The target is the tRNA threonylcarbamoyladenosine biosynthesis protein TsaE, from the Terrabacteria group.

Target sequence: MLSITGAAAMRQLGIRLAAGLRGGDVLLLHGDLGAGKTTLTQGIAAGLRVPEPVQSPTFGLVAEHDGVAADGSPVRLYHLDLYRLDDPAGLEALGFDRYADPDDGISVIEWPERAAGWLPERYLLVTIGHAGVDERSVGIRAVGATDVPDAGMAGSPGADTRDQSVRDER

Starting minibinder: LNSPAAAYLMLVGEEIGIDVEEFYERVKNLSDEELRKYLKEKLGGSYSDERIAKMVKRIKPSLEKVRAEQ

Predicted starting complex, target first:
Amino acid sequence: MLSITGAAAMRQLGIRLAAGLRGGDVLLLHGDLGAGKTTLTQGIAAGLRVPEPVQSPTFGLVAEHDGVAADGSPVRLYHLDLYRLDDPAGLEALGFDRYADPDDGISVIEWPERAAGWLPERYLLVTIGHAGVDERSVGIRAVGATDVPDAGMAGSPGADTRDQSVRDER
Amino acid sequence: LNSPAAAYLMLVGEEIGIDVEEFYERVKNLSDEELRKYLKEKLGGSYSDERIAKMVKRIKPSLEKVRAEQ
Repeated sequence: MLSITGAAAMRQLGIRLAAGLRGGDVLLLHGDLGAGKTTLTQGIAAGLRVPEPVQSPTFGLVAEHDGVAADGSPVRLYHLDLYRLDDPAGLEALGFDRYADPDDGISVIEWPERAAGWLPERYLLVTIGHAGVDERSVGIRAVGATDVPDAGMAGSPGADTRDQSVRDER
Repeated sequence: LNSPAAAYLMLVGEEIGIDVEEFYERVKNLSDEELRKYLKEKLGGSYSDERIAKMVKRIKPSLEKVRAEQ
């Protein structure tokens, strides 16, 4: 469990997570409205060197971007936000299976619980909870046969292992 | 229930509107058929029978792993 204070720290966490992401990876972002899911996604996109501003997709539910993984290989970033999903049947129309198994891309999915019946067996789950004014608790769980990106998180209980140049905030 | 084994259970519970501890306690001892009926009741016509069956196949291993961790 990490303690993250402020938007800049959340963005830096996203940059660190991106260093461990490769084509085929799926990242699920779970948290209440205003928890920082899109801020974290902007950090991920920056770490993948996506040149354009990244904002939550709206009516289309999906935005696609071109980026570069840490090993220098080109990757697609698939950014989904399922907040506006009206009916889970709409996932079939969206072609959700493509993004749940993105092959040469990386999927970042906000509000993944709206697609619980469609989720792949392997993913990284990021849970963002409220922990005080401007403070968020971040838990990171690898599900399936994949290793968690080692950006100093691993979801350590009660430990303030997050160190983004401001080591002393915790 | 903070482990990776509980992650899918947590997401299903969130879709139903209950936390992972409540979901686990409600379903941990259900048979496959009882779980299928429970999910169909809670998720309704938004989910096809085939999708519900897939969810059961995902939930049951997670329950066993969580139980083994206790």

Every structure here, and every gain, loss or tie in binding, is a computational estimate rather than a measurement.

If the binder is given R58F, it is predicted to bind the target far worse. Arg58, in the binder's fourth helix, hydrogen bonds to the backbone of target Leu119 and Pro120 and rests against target Glu121. With phenylalanine there, the binder has no reliable placement on TsaE. A phenyl ring cannot donate hydrogen bonds or complement a nearby acid, which plausibly explains the loss. The starting design remains the parent sequence, the best so far and the base for the next mutant.

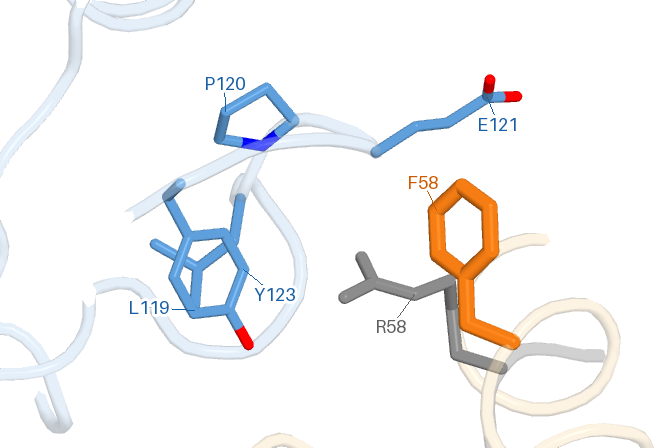
R58F, with the old side chain in gray, the new one in orange, and target Leu119, Pro120, Glu121 and Tyr123 in blue. These views use one predicted model apiece and draw its polar contacts as dashes; the text counts only contacts that most of the models share.

For the Y8F/Y47M/R51K/M55V mutant, modelled binding deteriorates sharply. In the parent sequence, Tyr8 and Tyr47 hydrogen bond to the target backbone at Ala116 and Gly117, respectively. Binder Arg51 forms a salt bridge with target Glu92, and binder Met55 lies against target Gly117. The mutant settles into no convincing complex. Losing both tyrosine hydroxyls may matter on a surface with exposed backbone, but the four mutations cannot be judged separately.

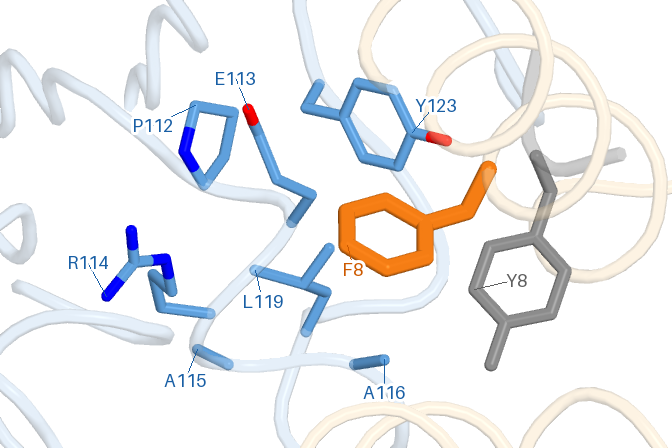
Y8F beside the target stretch from Pro112 to Ala116, along with Leu119 and Tyr123.

N2I/P4W/A6K/R51F, applied to the parent sequence, is predicted to yield a much looser binder. Binder Asn2, Pro4 and Ala6 originally just graze target Arg141, and where the mutant would sit is uncertain. Lysine at position 6 could put a positive charge near that arginine, while phenylalanine at position 51 cannot pair with target Glu92. Either might contribute, as might the bulky tryptophan.

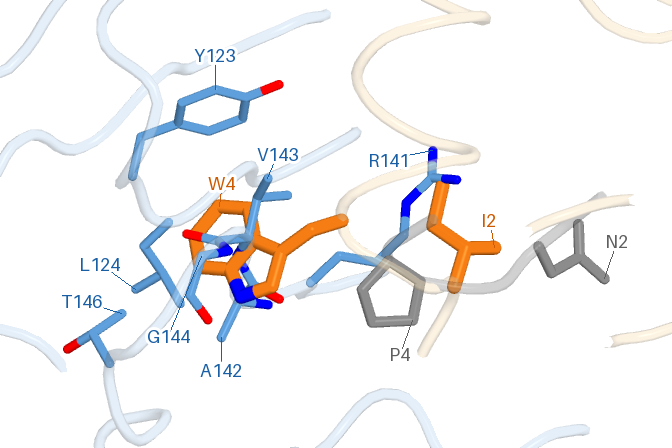
P4W and N2I, with the mutant laid onto the parent's pose, near target Tyr123, Arg141, Ala142 and Val143.

In comparison to the parent sequence, the binder carrying L1W/A6D shows a large loss of predicted affinity. Binder Leu1 brushes target Arg141, whereas tryptophan finds no lasting contact. Aspartate at position 6 hardly engages Arg141 despite its opposite charge, and farther away, binder Arg51 loses its salt bridge to target Glu92. Neither new side chain gains anything, though the contacts do not reveal which does the damage.

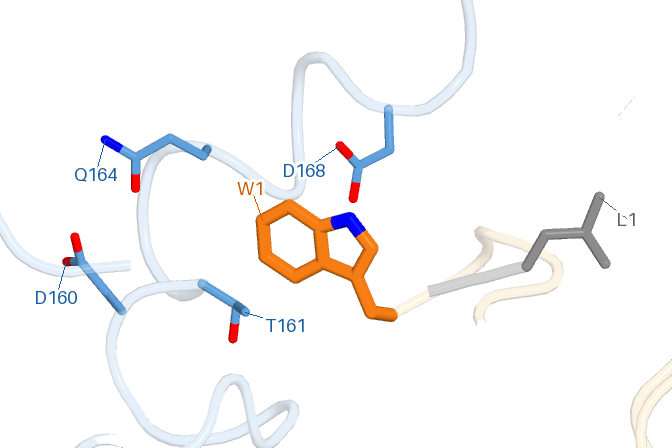
L1W, with the old binder laid onto the new pose, near target Asp160, Thr161, Gln164 and Asp168.

The E14D change is expected to be roughly neutral for binding. Glu14, in the binder's first helix, sits against target His30 and Glu113, placing two negative charges close together. The shorter aspartate gains a hydrogen bond to His30 but keeps that unfavorable pairing. Meanwhile, binder Leu11 trades contact with target Tyr123 and Leu125 for His30. The gains and losses may cancel, and the parent sequence keeps Glu14.

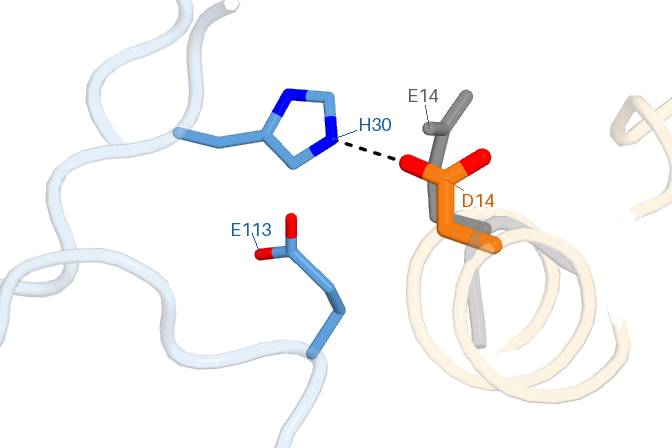
E14D with target His30 and Glu113.

Given M10L, the binder is expected to bind the target better. Both methionine and leucine at this first-helix position lean on target His30, and binder Leu11 actually loses contact with target Tyr123, so the contacts offer no obvious explanation. Leucine is less flexible than methionine and may give up less freedom on binding. M10L is carried forward into the parent sequence.

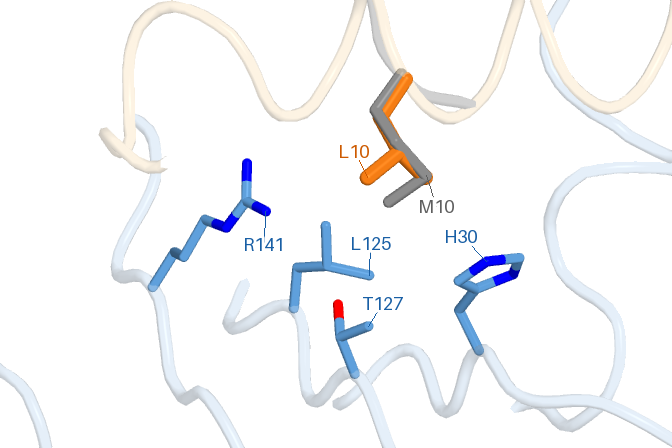
M10L with target His30, Leu125, Thr127 and Arg141.

For the A6L mutant, predicted binding falls steeply. Ala6, early in the binder's first helix, only skims target Arg141, and the larger leucine makes no consistent contact at all. Binder Ser3 also loses its backbone hydrogen bond to Arg141, and binder Arg51 loses one to the backbone of target Gly117. These wider effects suggest that the added bulk shifts how the binder sits.

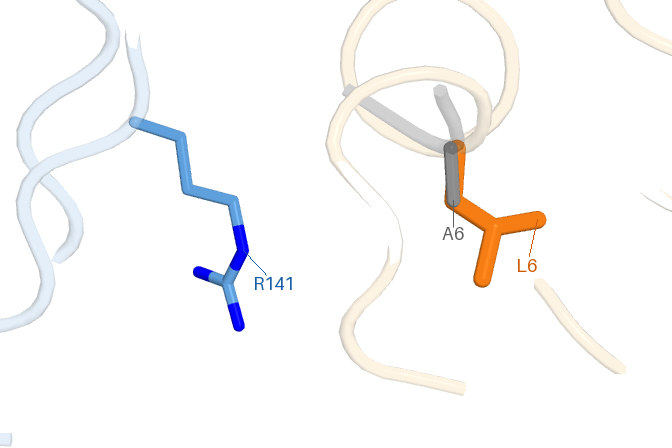
A6L next to target Arg141.

A6S, applied to the same parent sequence, yields a binder predicted to be about equivalent. Serine's small hydroxyl turns alanine's glancing contact into a hydrogen bond with target Arg141. However, binder Asn2 loses its backbone hydrogen bond to that same arginine, so one bond seems simply to replace another. The parent sequence stays as it is.

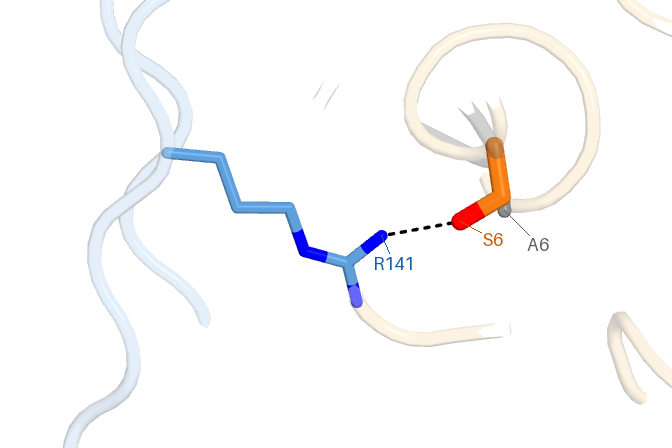
A6S next to target Arg141.

Compared with the parent sequence, the binder carrying A7M/E15H shows a large drop in computed affinity. Where binder Ala7 hardly reaches the target, methionine presses against target Leu125, Arg141 and Val143. Binder Glu15 touches target Glu113 and hydrogen bonds to the backbone of target Ala116, while histidine bonds to the Glu113 backbone instead and also touches target Arg114. Binder Leu11 gains packing too, but binder Ser3 loses its backbone bond to Arg141. The extra contact does not pay off, perhaps because accommodating it displaces the first helix.

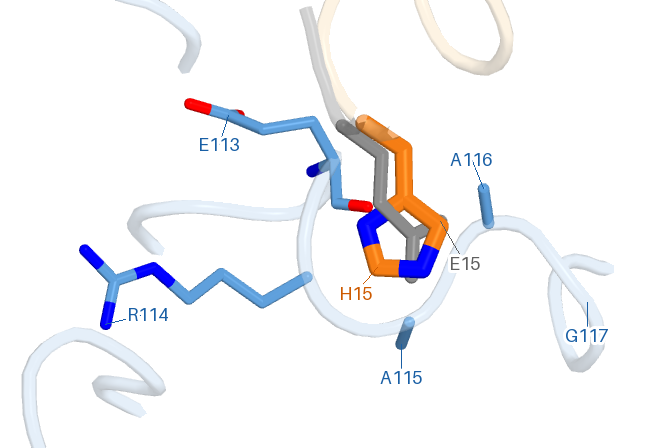
E15H with the target segment from Glu113 to Gly117.

The N2Y/P4Y change is predicted to hurt binding badly. Binder Asn2 makes a backbone hydrogen bond to target Arg141, which its tyrosine replacement scarcely touches. At position 4, tyrosine rests against Arg141 as proline did, while binder Leu10 comes away from target His30. Two large rings near the binder's N-terminus may disturb the seating of the helix that follows.

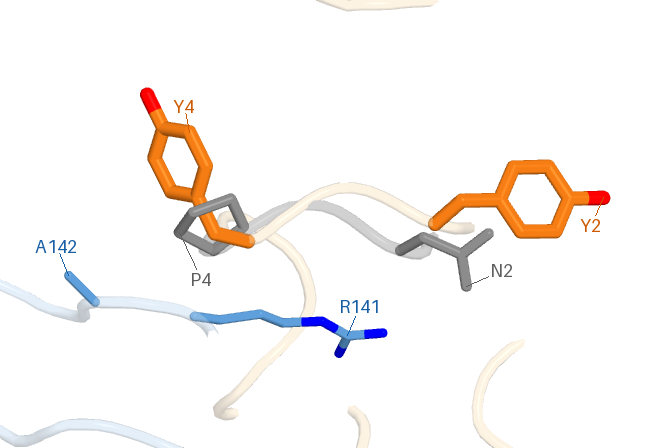
P4Y and N2Y with target Arg141 and Ala142.

If the binder receives E14S/R51K, it is predicted to bind the target better. Serine at position 14 gives up contact with target His30, which binder Leu11 picks up, and still touches target Glu113 without bringing a negative charge to it. Lysine at position 51 keeps arginine's packing against target Gly117 and Trp118, but loses the hydrogen bond to Gly117 and the salt bridge to target Glu92. Relief of charge repulsion is a reasonable explanation, especially since E14D kept the charge and gained nothing, but neither mutation is tested alone. Both join the parent sequence.

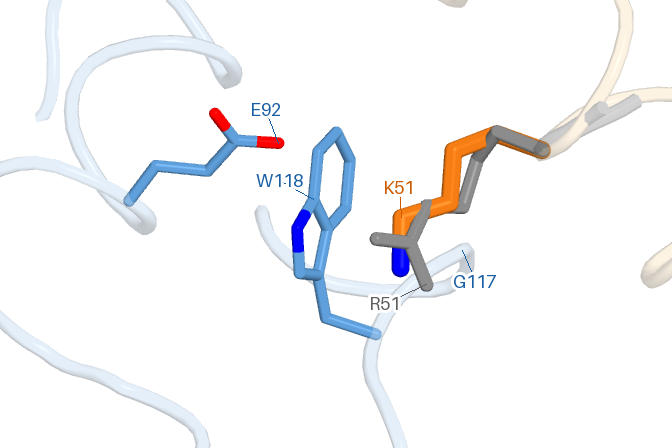
R51K with target Glu92, Gly117 and Trp118.

For the L10E/L11S/V12L/Y47R mutant, computed binding weakens drastically. In the parent sequence, Leu10 meets target His30, and Leu11 nestles among target His30, Glu113, Tyr123 and Leu125. Binder Tyr47 lies against target Pro88 and Trp118, while binder Val12 only brushes target Ala116. No dependable bound arrangement emerges for the mutant. Swapping three packing residues for polar or charged ones presumably strips away much of the hydrophobic interface.

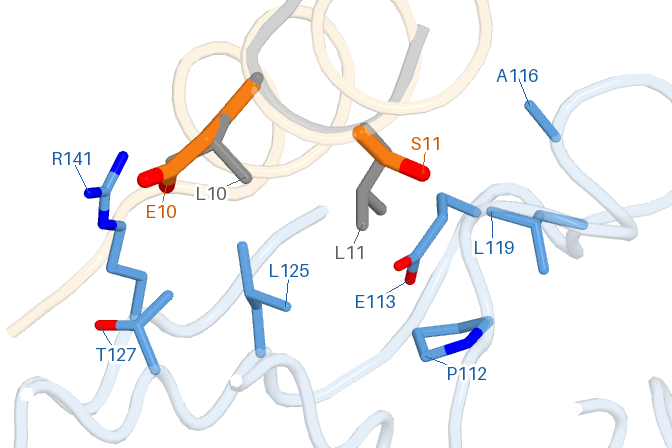
L11S and L10E, with the mutant laid onto the parent's pose, near target Pro112, Glu113, Leu125 and Arg141.

Applying L10H/S14P is expected to yield a far looser binder. Binder Leu10 and Ser14 normally contact target His30 and Glu113, respectively, but the mutant cannot be placed with confidence. Proline lacks the backbone amide hydrogen that helical bonding needs and may distort the first helix. Histidine also makes position 10 more polar, so the blame could be shared.

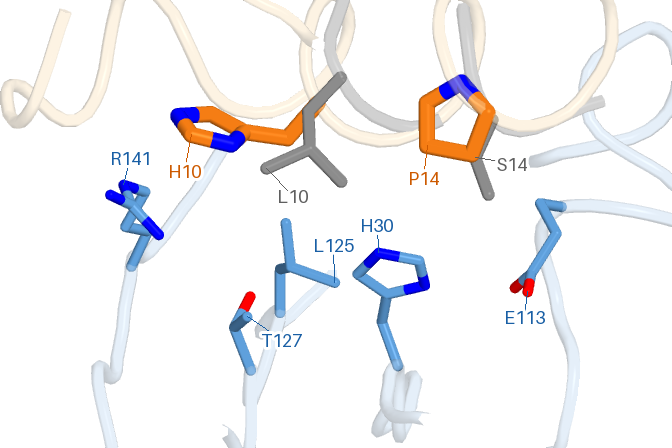
L10H and S14P with target His30, Glu113, Leu125, Thr127 and Arg141.

Relative to the parent sequence, the binder carrying E15Q shows essentially no change in predicted affinity. Glutamine keeps the contact that binder Glu15 makes with target Glu113 and adds one with target Arg114. The two side chains are similar in size, so charge appears to matter little at this spot, perhaps because both an acid and a base lie nearby. Glu15 is retained.

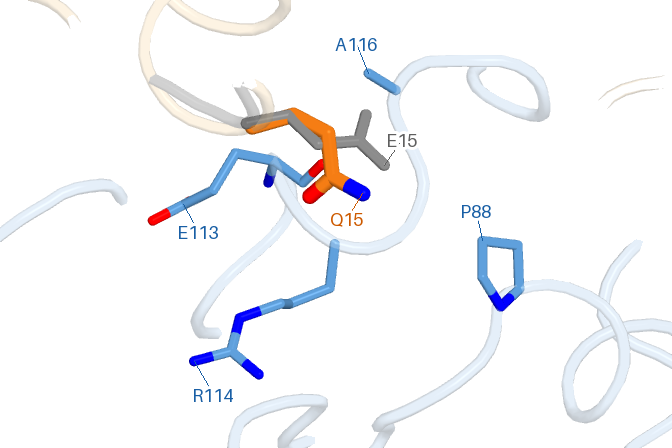
E15Q with target Pro88, Glu113, Arg114 and Ala116.

The A6S/S31T/K37A/P61R change is predicted to help binding. Binder Pro61, in the fourth helix, has no steady partner, but arginine there forms a salt bridge with target Glu121. Binder Ser6 again hydrogen bonds to target Arg141 as binder Asn2 lets go, and positions 31 and 37 stay off the interface. Elsewhere, binder Glu15 and Tyr47 gain hydrogen bonds to the backbone of target Ala116, binder Leu11 swaps target His30 for Pro112, and binder Ser46 loses a hydrogen bond to target Asp87.

Because A6S alone was neutral in an earlier parent sequence, P61R is a tempting explanation, and removing a proline could also steady the helix. Its effect is not isolated, however. All four mutations are carried forward.

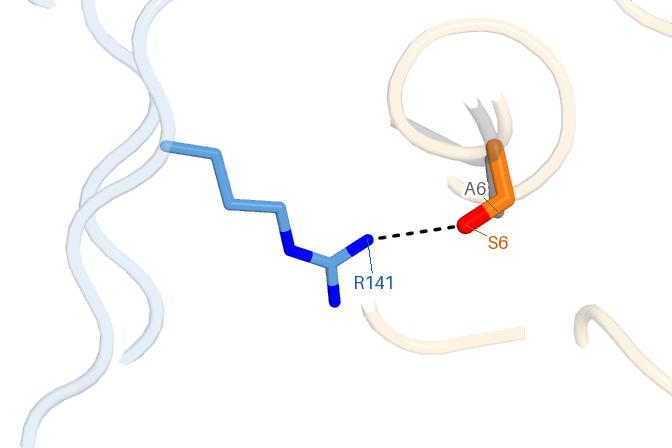
A6S, one of the mutations in this set, beside target Arg141.

If the binder is now given S6D, it is expected to bind the target worse. Serine's hydrogen bond to target Arg141 becomes a salt bridge, which looks like an upgrade, so the contacts alone do not account for the result. Aspartate is costly to strip of water and is a poor helix former, and pairing with the arginine may not repay those costs. Ser6 stays.

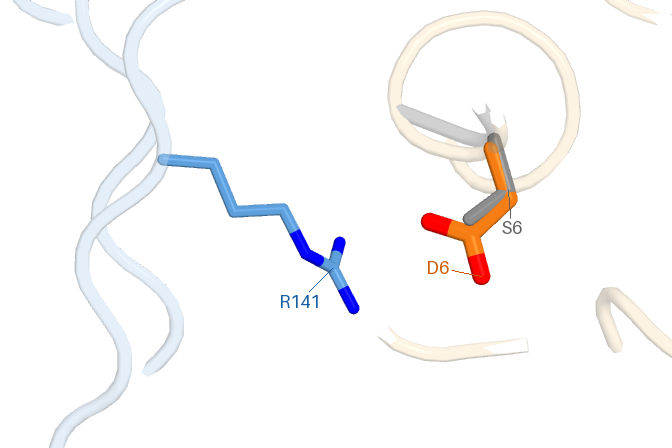
S6D beside target Arg141.

For the N2Y/S3D/A7N/Y47V mutant, predicted binding deteriorates severely. In the parent sequence, Asn2 grazes target Arg141, Ser3 makes a backbone hydrogen bond to it, and Ala7 sits lightly by target Tyr123, Leu125 and Val143. Binder Tyr47 bonds to the backbone of target Ala116 and Gly117 and rests against target Trp118. The mutant has no well-defined binding position. Valine lacks tyrosine's reach and hydroxyl, and asparagine brings a polar group to a largely hydrophobic patch, so several causes are plausible. None of these mutations is kept.

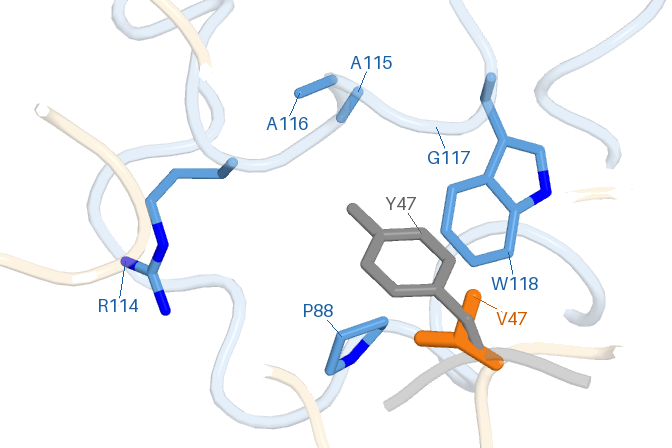
Y47V with target Pro88 and the segment from Arg114 to Trp118.

The best design overall carries A6S/M10L/E14S/S31T/K37A/R51K/P61R. It is predicted to bind far better than the starting minibinder, with a confidently modelled interface.

Final sequence: LNSPASAYLLLVGSEIGIDVEEFYERVKNLTDEELRAYLKEKLGGSYSDEKIAKMVKRIKRSLEKVRAEQ

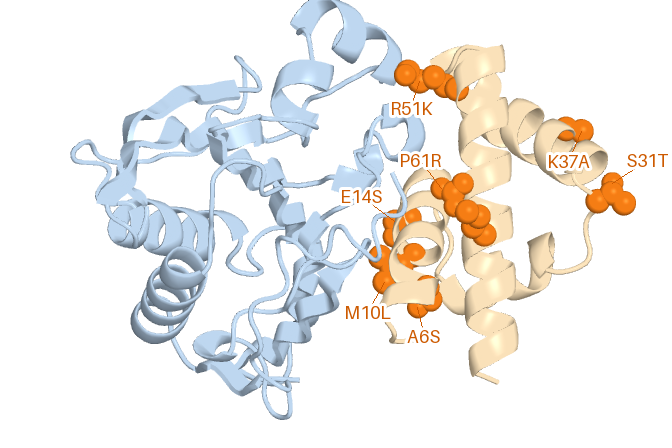
The whole final complex, with the target in pale blue, the binder in pale orange, and side chains that differ from the start as orange spheres.

The predictions favor a binder whose first helix offers hydrophobic packing, with Leu10 against target His30 and Leu11 against target Pro112, Glu113, Tyr123 and Leu125. Around these, the best design uses a small, uncharged serine at position 14 beside target Glu113, while position 15 accepts glutamate or glutamine. Near target Arg141, the preference is for compact binder residues: alanine or serine at position 6, and an N-terminus that preserves the backbone hydrogen bond from Ser3.

The target stretch from Ala116 to Glu121 appears to want hydrogen bond donors for its backbone and positive charge for its glutamate. Binder Tyr8, Tyr47 and Arg58 supply the donors, Arg58 and Arg61 supply the charge, and Lys51 and Met55 add packing, with no need for a salt bridge to target Glu92. The predictions disfavor phenylalanine at binder position 58 and leucine or aspartate at position 6. On the less direct evidence of combined mutations, they also argue against bulky residues near the N-terminus, proline at position 14, and giving up the interface leucines or tyrosines.